The target is a dCTP deaminase from Planctomycetota, with the sequence: MSVLSKKPLWDRIHRADDPLAISPLLDPSQVQAASIDVRIGHQFIILQRAAVSHIDPSEASLLSKSLYRTQQKVRVQTKQPFVIHPRQLVLAATLEYISMPRDLAAMVEGRSSWGRLGLIIATACSVAPGFKGCITLELVNDGEVPIVLRPGMRIAQLVFFDADKEADYRDATAKASGGNKYDCPTGPEFSKIHGDQETAFWS

The starting design, an 81-residue minibinder, is: SDFRVEYIEVDDYVSAYIQRIKGDVFNATFYDEKSDAIGLIRVNVKNVPEIDADALTEDELYREIALVVGKEFKRLVAANQ

A model of the two together, with the target as the first chain:
């Protein structure tokens, strides 16, 4: 299977059955030759290392409590800048709410224009078939100069490809069922590594 | 031809981006008072009896979608709590 180009991308956006939804799509030029540009949203999470000496993913209850103490949520209004400083790790989310059809997957890719300024998009996660929500982005300023981000700027791009139709999603089994939609992330989310299922390896 | 997205404040607690996708089909993305996206609904306005699309101007249609679909969305959110 191959990466979807511009015409297939528009066809998926426009089709009636199980469409690719990216909303808001503020400019048609976001749909590129082999990708769709996505914009940075309004919510940011700053990680404050000074509050803890280390992070231990194997201690699920303590990890959850430690993470609350290490994060600071910042909301930026439409006209306000957010400044990311050298060596700062910041979590953000796409402005766009994304609804993936069950037969597509995507990868998050950085944009070279930001990379040339020293802004690294450290996100390496695939976007699964049937995903609904905003995509969490991990941003690092690897440069020497503070970088201004404003909500709505194009920050990353999504590369789409066909997935086998084995996507298993809870359907709308509950009445008035927005249940699955409300479990989807709507802003940046901190790590859930403590929720990984493990066999008895660590015991 | 015109690529149109409208941002509409439904009330003090909910706002929306409304965007025509094709023909009578729209995406509506709803945000809470903190500007967090809370959901996306794809709607064909011909399937929404509360909206008389033929009687509305383009500006009125976008606002009516935000209001009517937003009211239903808020009802669905409340029912799941």
């Amino acid at each position: 299977m191959s990466v979807l180009s511009k015409k297939p991308l528009w066809d998926r956006i426009h089709r009636a059955d199980d469409p690719l939804a990216i909303s808001p799509l503020l400019d048609p030029s976001q749909v590129q030759a082999a990708s769709i540009d996505v914009r940075i949203g309004h919510q940011f999470i700053i990680l404050q290392r000074a509050a803890v000496s280390h992070i231990d993913p194997s201690e699920a209850s303590l990890l959850s409590k430690s993470l609350y103490r290490t994060q600071q949520k910042v909301r930026v209004q439409t006209k306000q800048p957010f400044v990311i400083h050298p060596r700062q790790l910041v979590l953000a989310a796409t402005l766009e709410y994304i609804s993936m059809p069950r037969d597509l997957a995507a990868m998050v890719e950085g944009r070279s224009s930001w990379g040339r300024l020293g802004l690294i998009i450290a996100t390496a996660c695939s976007v699964a078939p049937g995903f609904k929500g905003c995509i969490t982005l991990e941003l690092v300023n690897d440069g020497e100069v503070p970088i201004v981000l404003r909500p709505g700027m194009r920050i990353a791009q999504l590369v789409f490809f066909d997935a086998d139709k084995e996507a298993d999603y809870r359907d709308a089994t509950a009445k008035a069922s927005g249940g699955n939609k409300y479990d989807c992330p709507t802003g940046p989310e901190f790590s859930k590594i403590h929720g990984d299922q493990e066999t008895a390896f660590w015991s | 031809s015109d690529f149109r997205v409208e941002y509409i404040e439904v009330d003090d607690y909910v706002s929306a981006y409304i965007q025509r996708i094709k023909g009578d089909v729209f995406n509506a993305t709803f945000y809470d008072e903190k500007s967090d996206a809370i959901g996306l609904i794809r709607v064909n306005v011909k399937n929404v009896p509360e909206i008389d699309a033929d009687a509305l101007t383009e500006d009125e249609l976008y606002r009516e979608i935000a209001l009517v679909v937003g009211k239903e969305f808020k009802r669905l959110v409340a029912a799941n709590q």

The site centres on target residues Ala21 to Pro28, a strand running into a loop, flanked by Ile13, His14 and Tyr97. The binder covers it mainly with three strands and an N-terminal loop. All structures and binding effects here are computed, and none of these binders has been made or assayed. Each mutant is built on and compared with the baseline, the best design so far.

The first mutant changes binder phenylalanine 73, a helix residue with no stable target contact, to tyrosine. The replacement is predicted to be neutral and is not kept. Tyr73 also makes no lasting contact, so its hydroxyl apparently finds no partner.

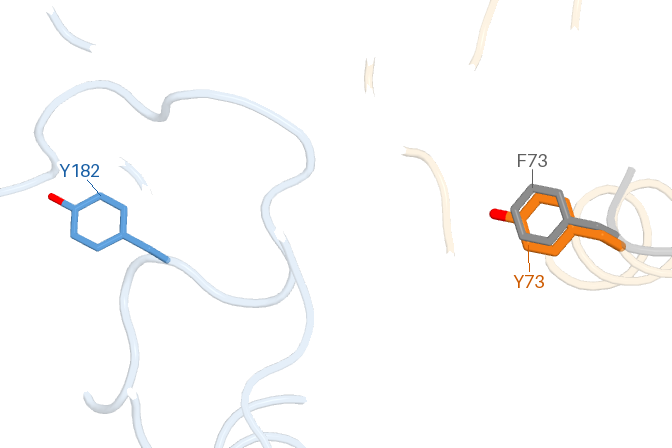
Binder phenylalanine 73 (gray) to tyrosine (orange), with target Tyr182 (blue). The close-ups each come from a single predicted structure, whose polar contacts are dashed; only those that persist from model to model count as bonds in the text.

Next, the same phenylalanine 73 goes to proline. The modelled interaction is about as strong, and the baseline stands. Pro73 stays off the target, while binder Ala37 gains contact with target Thr186. Proline usually disturbs a helix, but no cost shows here.

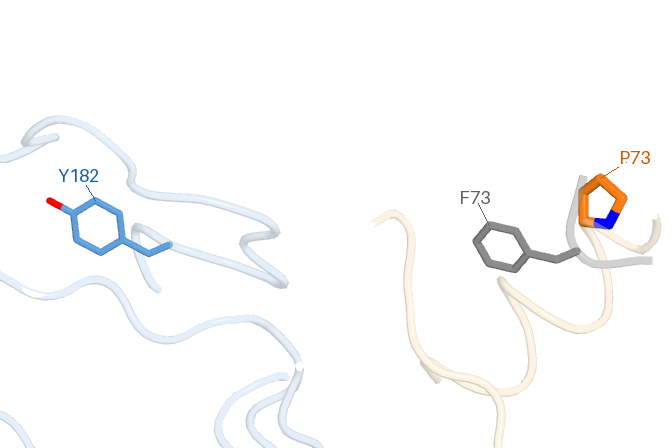
Binder phenylalanine 73 to proline, with target Tyr182.

A double mutant changes two binder loop residues, phenylalanine 3 to tryptophan and valine 48 to isoleucine. Phe3 rests against target Leu25, Leu26, Asp27 and Pro28, whereas Val48 has no steady partner. The pair comes out ahead in the prediction and becomes the baseline. Trp3 trades target Leu26 for Trp10 and hydrogen-bonds to the Leu25 backbone, while Ile48 makes no stable contact. The larger ring and its NH donor are the likelier cause, although the replacements are not separated.

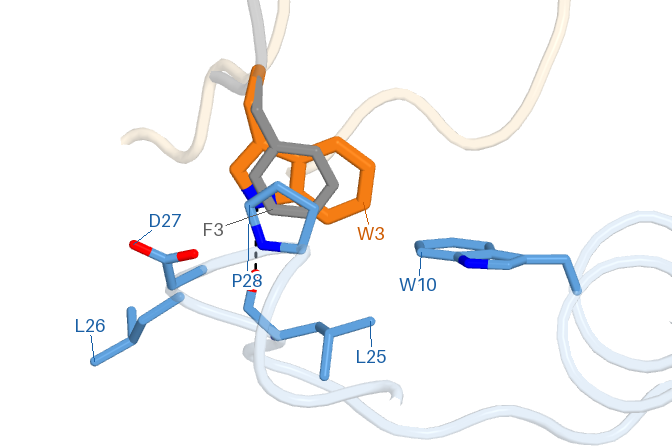
Binder phenylalanine 3 to tryptophan, with target Trp10 and Leu25 through Pro28.

On the binder's second strand, tyrosine 17, which lies against target Pro24, is changed to arginine. Predicted affinity falls sharply, and Tyr17 stays. Arg17 holds no contact, and the binder sits differently. Aromatic rings stack well on proline, a fit that a flexible, charged chain probably cannot reproduce.

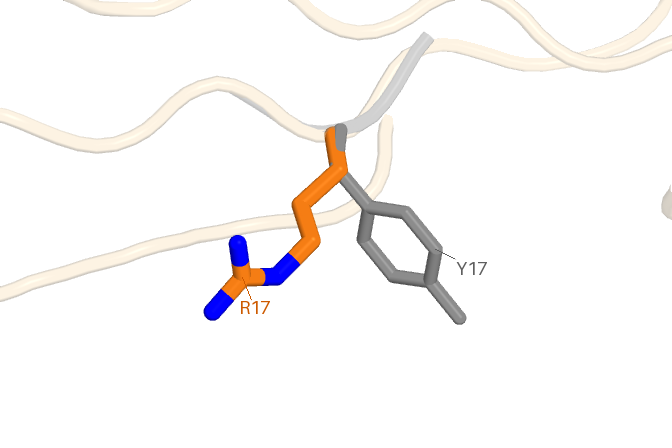
Binder tyrosine 17 to arginine, with the old binder laid onto the new pose and no target residue near enough to draw.

Another mutant combines glutamine 19 to glutamate with leucine 40 to asparagine. Binder Gln19, on the second strand, touches target Leu25 and hydrogen-bonds to its backbone; Leu40, on the fourth, covers target Ala21, Ser23 and Tyr97. The combination is predicted to be strongly deleterious and is dropped. No reliable bound arrangement emerges. Glutamate lacks the amide donor and asparagine removes nonpolar surface, so either could be responsible.

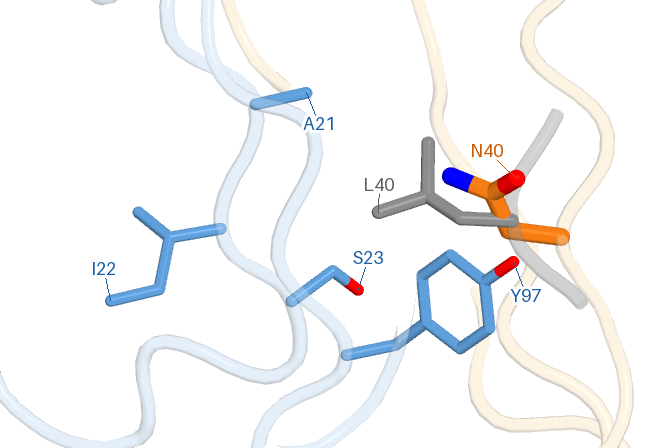
Binder leucine 40 to asparagine, laid onto the earlier pose, with target Ala21, Ile22, Ser23 and Tyr97.

Binder tryptophan 3, which contacts target Trp10, Leu25, Asp27 and Pro28, is changed to isoleucine. This mutant underperforms by a wide margin in silico, so Trp3 remains. The binder shifts, and Ile3 reaches only target Trp10 and Pro28, without the backbone hydrogen bond. This patch appears to need a broad aromatic surface.

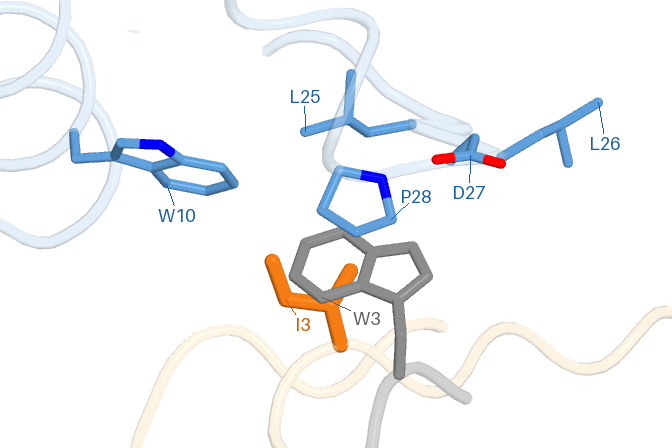
Binder tryptophan 3 to isoleucine, with target Trp10 and Leu25 through Pro28.

On the binder's fourth strand, isoleucine 38, which grazes target Thr186, goes to leucine. Predicted affinity is essentially level, and the baseline is retained. Leu38 has no persistent contact, suggesting that the original one contributes little.

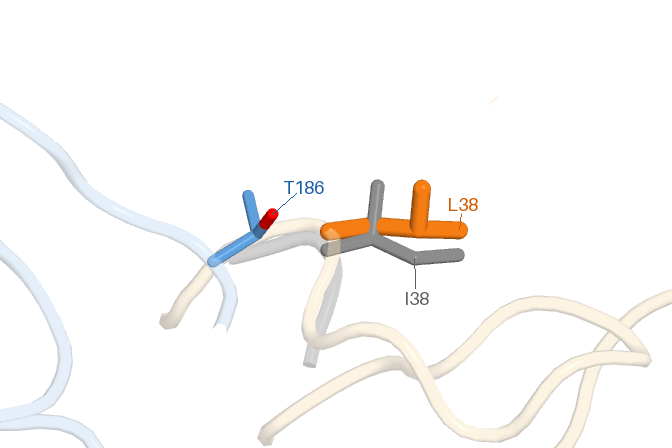
Binder isoleucine 38 to leucine, with target Thr186.

Changing binder glutamine 19 to lysine replaces the amide bonded to the target Leu25 backbone. The modelled interaction gets much weaker, and the mutant is discarded. The binder cannot be placed with confidence. Lysine can donate hydrogen bonds too, so its charge or geometry may be the problem.

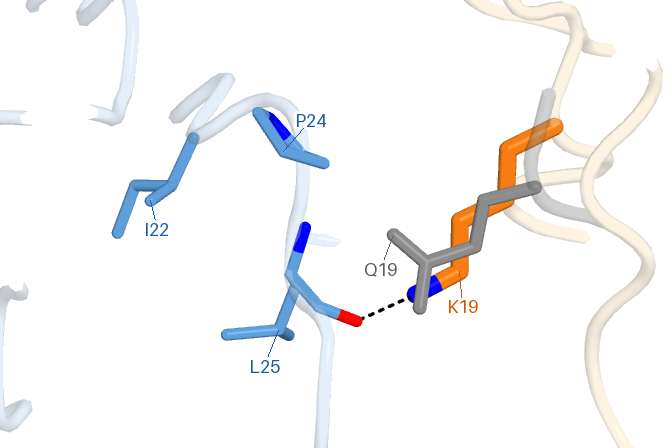
Binder glutamine 19 to lysine, with target Ile22, Pro24 and Leu25.

On the binder's third strand, tyrosine 31, hydrogen-bonded to the target Leu95 backbone, is changed to leucine. The prediction is roughly a tie, and Tyr31 stays. Leu31 has no steady partner, and binder Leu40 loses target Ser23. Binder Ala37 and Ile38, however, meet target Tyr97 and Thr186 respectively, which may compensate.

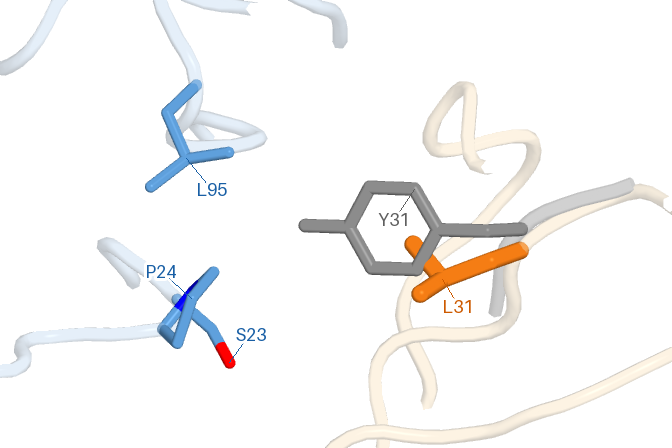
Binder tyrosine 31 to leucine, with target Ser23, Pro24 and Leu95.

Changing binder leucine 40 to alanine shortens the side chain over target Ala21, Ser23 and Tyr97. The mutant comes out behind in the prediction and is set aside. Ala40 retains only Tyr97. The binder shifts, its Ile21 leaving target Ile13 and its Arg42 losing a hydrogen bond to the target Arg15 backbone. Leucine's bulk probably helps seat the whole sheet.

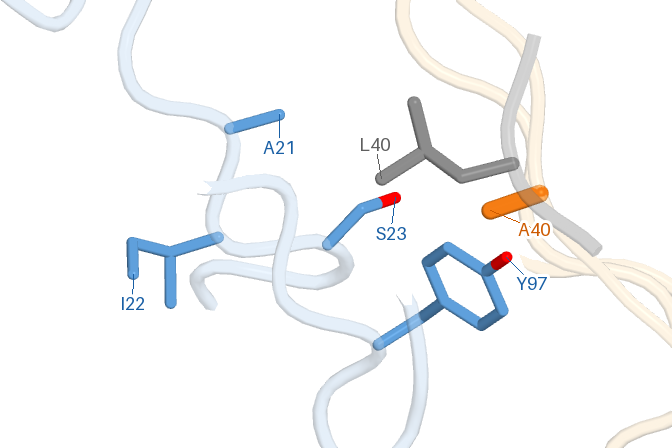
Binder leucine 40 to alanine, with target Ala21, Ile22, Ser23 and Tyr97.

Binder lysine 22, a second-strand residue against target His14, goes to arginine. The replacement is predicted to be neutral and is not adopted. Arg22 keeps the contact and adds a hydrogen bond to the His14 backbone, perhaps worth little in competition with water.

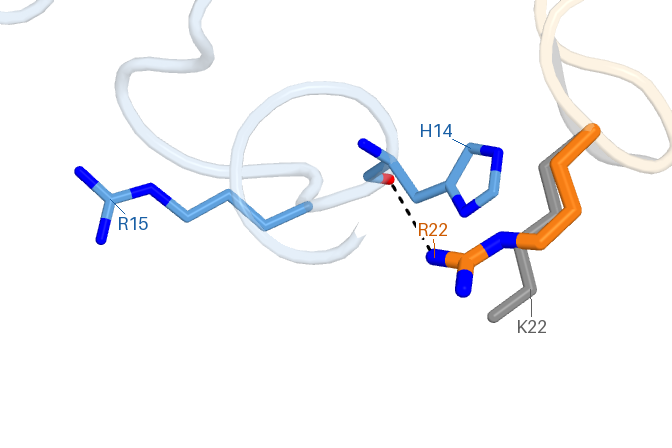
Binder lysine 22 to arginine, with target His14 and Arg15.

On the binder's third strand, asparagine 27, which brushes target Ala21, Ile22 and Ser23, is changed to aspartate. Predicted affinity rises, and this mutant becomes the baseline. Binder Asp27 makes the same marginal contacts, while the pose shifts and binder Ile21 loses target Ile13. These contacts do not explain the gain.

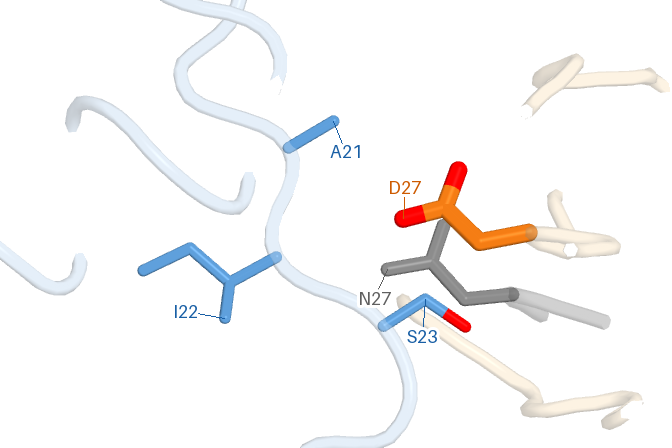
Binder asparagine 27 to aspartate, with target Ala21, Ile22 and Ser23.

Nearby, binder threonine 29 goes to serine. Thr29 touches target Ser23 and Tyr97 and hydrogen-bonds to both the backbone and side chain of Ser23. The replacement is predicted to be beneficial and is carried forward. Ser29 contacts only Ser23, keeping the side-chain bond. As the binder shifts, its Tyr31 takes over from its Lys34 backbone in bonding to target Gln43. Tyr31 also meets target Arg75, and binder Ile38 reaches target Tyr97. Removing the methyl group may let the sheet settle more favorably.

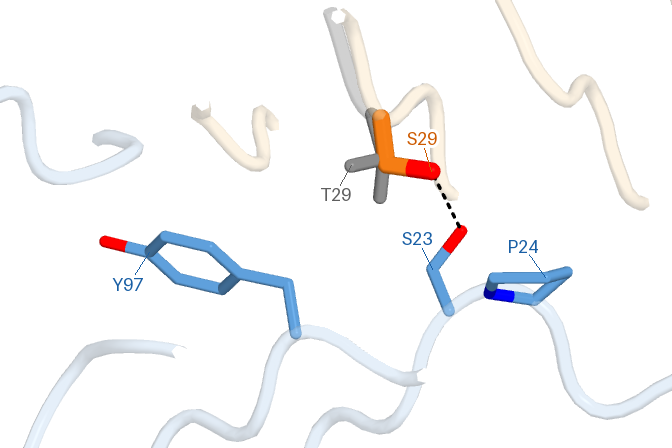
Binder threonine 29 to serine, with target Ser23, Pro24 and Tyr97.

Binder isoleucine 41, a fourth-strand residue without a stable target contact, is changed to methionine. The mutant performs comparably in silico and is not kept. In a shifted pose, Met41 skims target Trp202, and binder Asn44 forms a backbone-to-backbone hydrogen bond with it, apparently to little net effect.

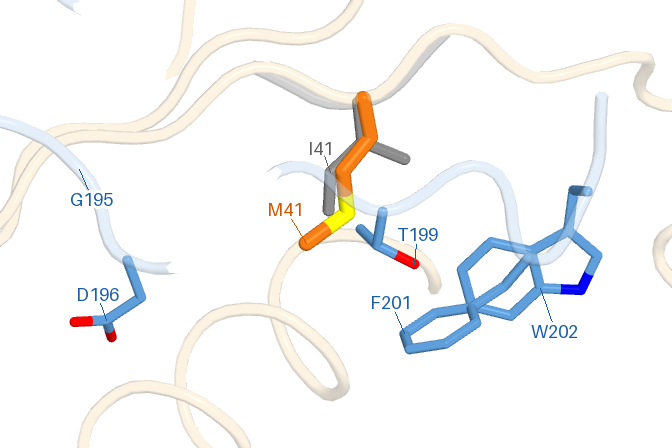
Binder isoleucine 41 to methionine, with target Gly195, Phe201 and Trp202.

A double mutant pairs isoleucine 21 to valine with leucine 40 to isoleucine. In this baseline, binder Ile21 touches target Ile13 and His14, and Leu40 covers target Ala21, Ser23 and Tyr97. The pair comes out far behind in the prediction and is dropped. Both positions keep their partners in a shifted pose, the Val21 backbone bonds to target His14, and binder Asp36 forms a salt bridge with target Lys73. The contacts do not account for the loss, and neither replacement can be singled out.

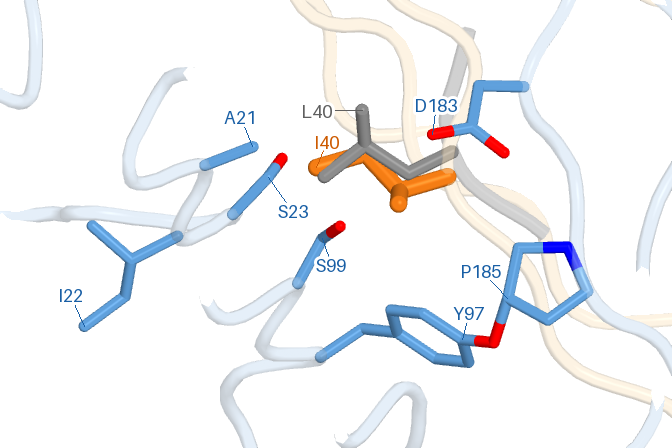
Binder leucine 40 to isoleucine, with target residues including Ala21, Ser23 and Tyr97.

Another mutant joins glutamine 19 to proline with phenylalanine 73 to asparagine. Binder Gln19 bonds to the target Leu25 backbone, and Phe73 now rests on target Ile193. Predicted affinity falls steeply, and the baseline holds. No dependable pose is found. Proline cannot donate the hydrogen bond and suits strands poorly, making it a plausible cause, but losing the Phe73 contact may also matter.

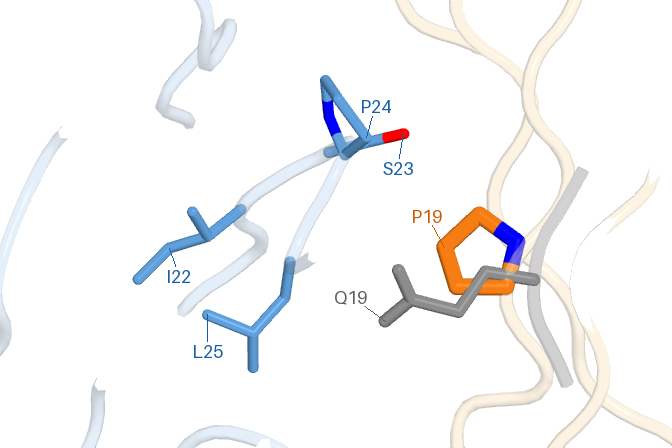
Binder glutamine 19 to proline, laid onto the earlier pose, with target Ile22 through Leu25.

The best design carries phenylalanine 3 to tryptophan, asparagine 27 to aspartate, threonine 29 to serine and valine 48 to isoleucine. It far outperforms the start in silico, with a confidently modelled interface. Its sequence is: SDWRVEYIEVDDYVSAYIQRIKGDVFDASFYDEKSDAIGLIRVNVKNIPEIDADALTEDELYREIALVVGKEFKRLVAANQ

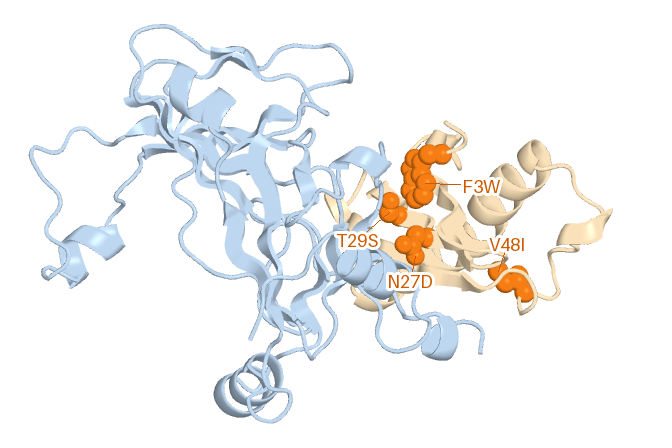
The final complex, with the target pale blue, the binder pale orange and side chains that differ from the start as orange spheres.

Along the target's Pro24 to Pro28 loop, the predictions favor a binder with a large aromatic at position 3, tyrosine at 17 and glutamine's neutral amide at 19. Over the adjoining target strand, they favor nonpolar leucine at 40, a small serine at 29 and, for unclear reasons, aspartate at 27. Binder Ile21, Lys22 and Arg42 line the edge at target Ile13 and His14. Binder Val43, Ile48 and Val69 form a nonpolar patch against target Trp202, although its contribution is not isolated.

The predictions argue against binder isoleucine at 3, arginine at 17, lysine at 19 and alanine at 40. They also disfavor the pairs Glu19 with Asn40, Val21 with Ile40, and Pro19 with Asn73. Overall, they favor preserving the aromatic packing and backbone hydrogen bonds around target Leu25 over adding polar contacts at the rim.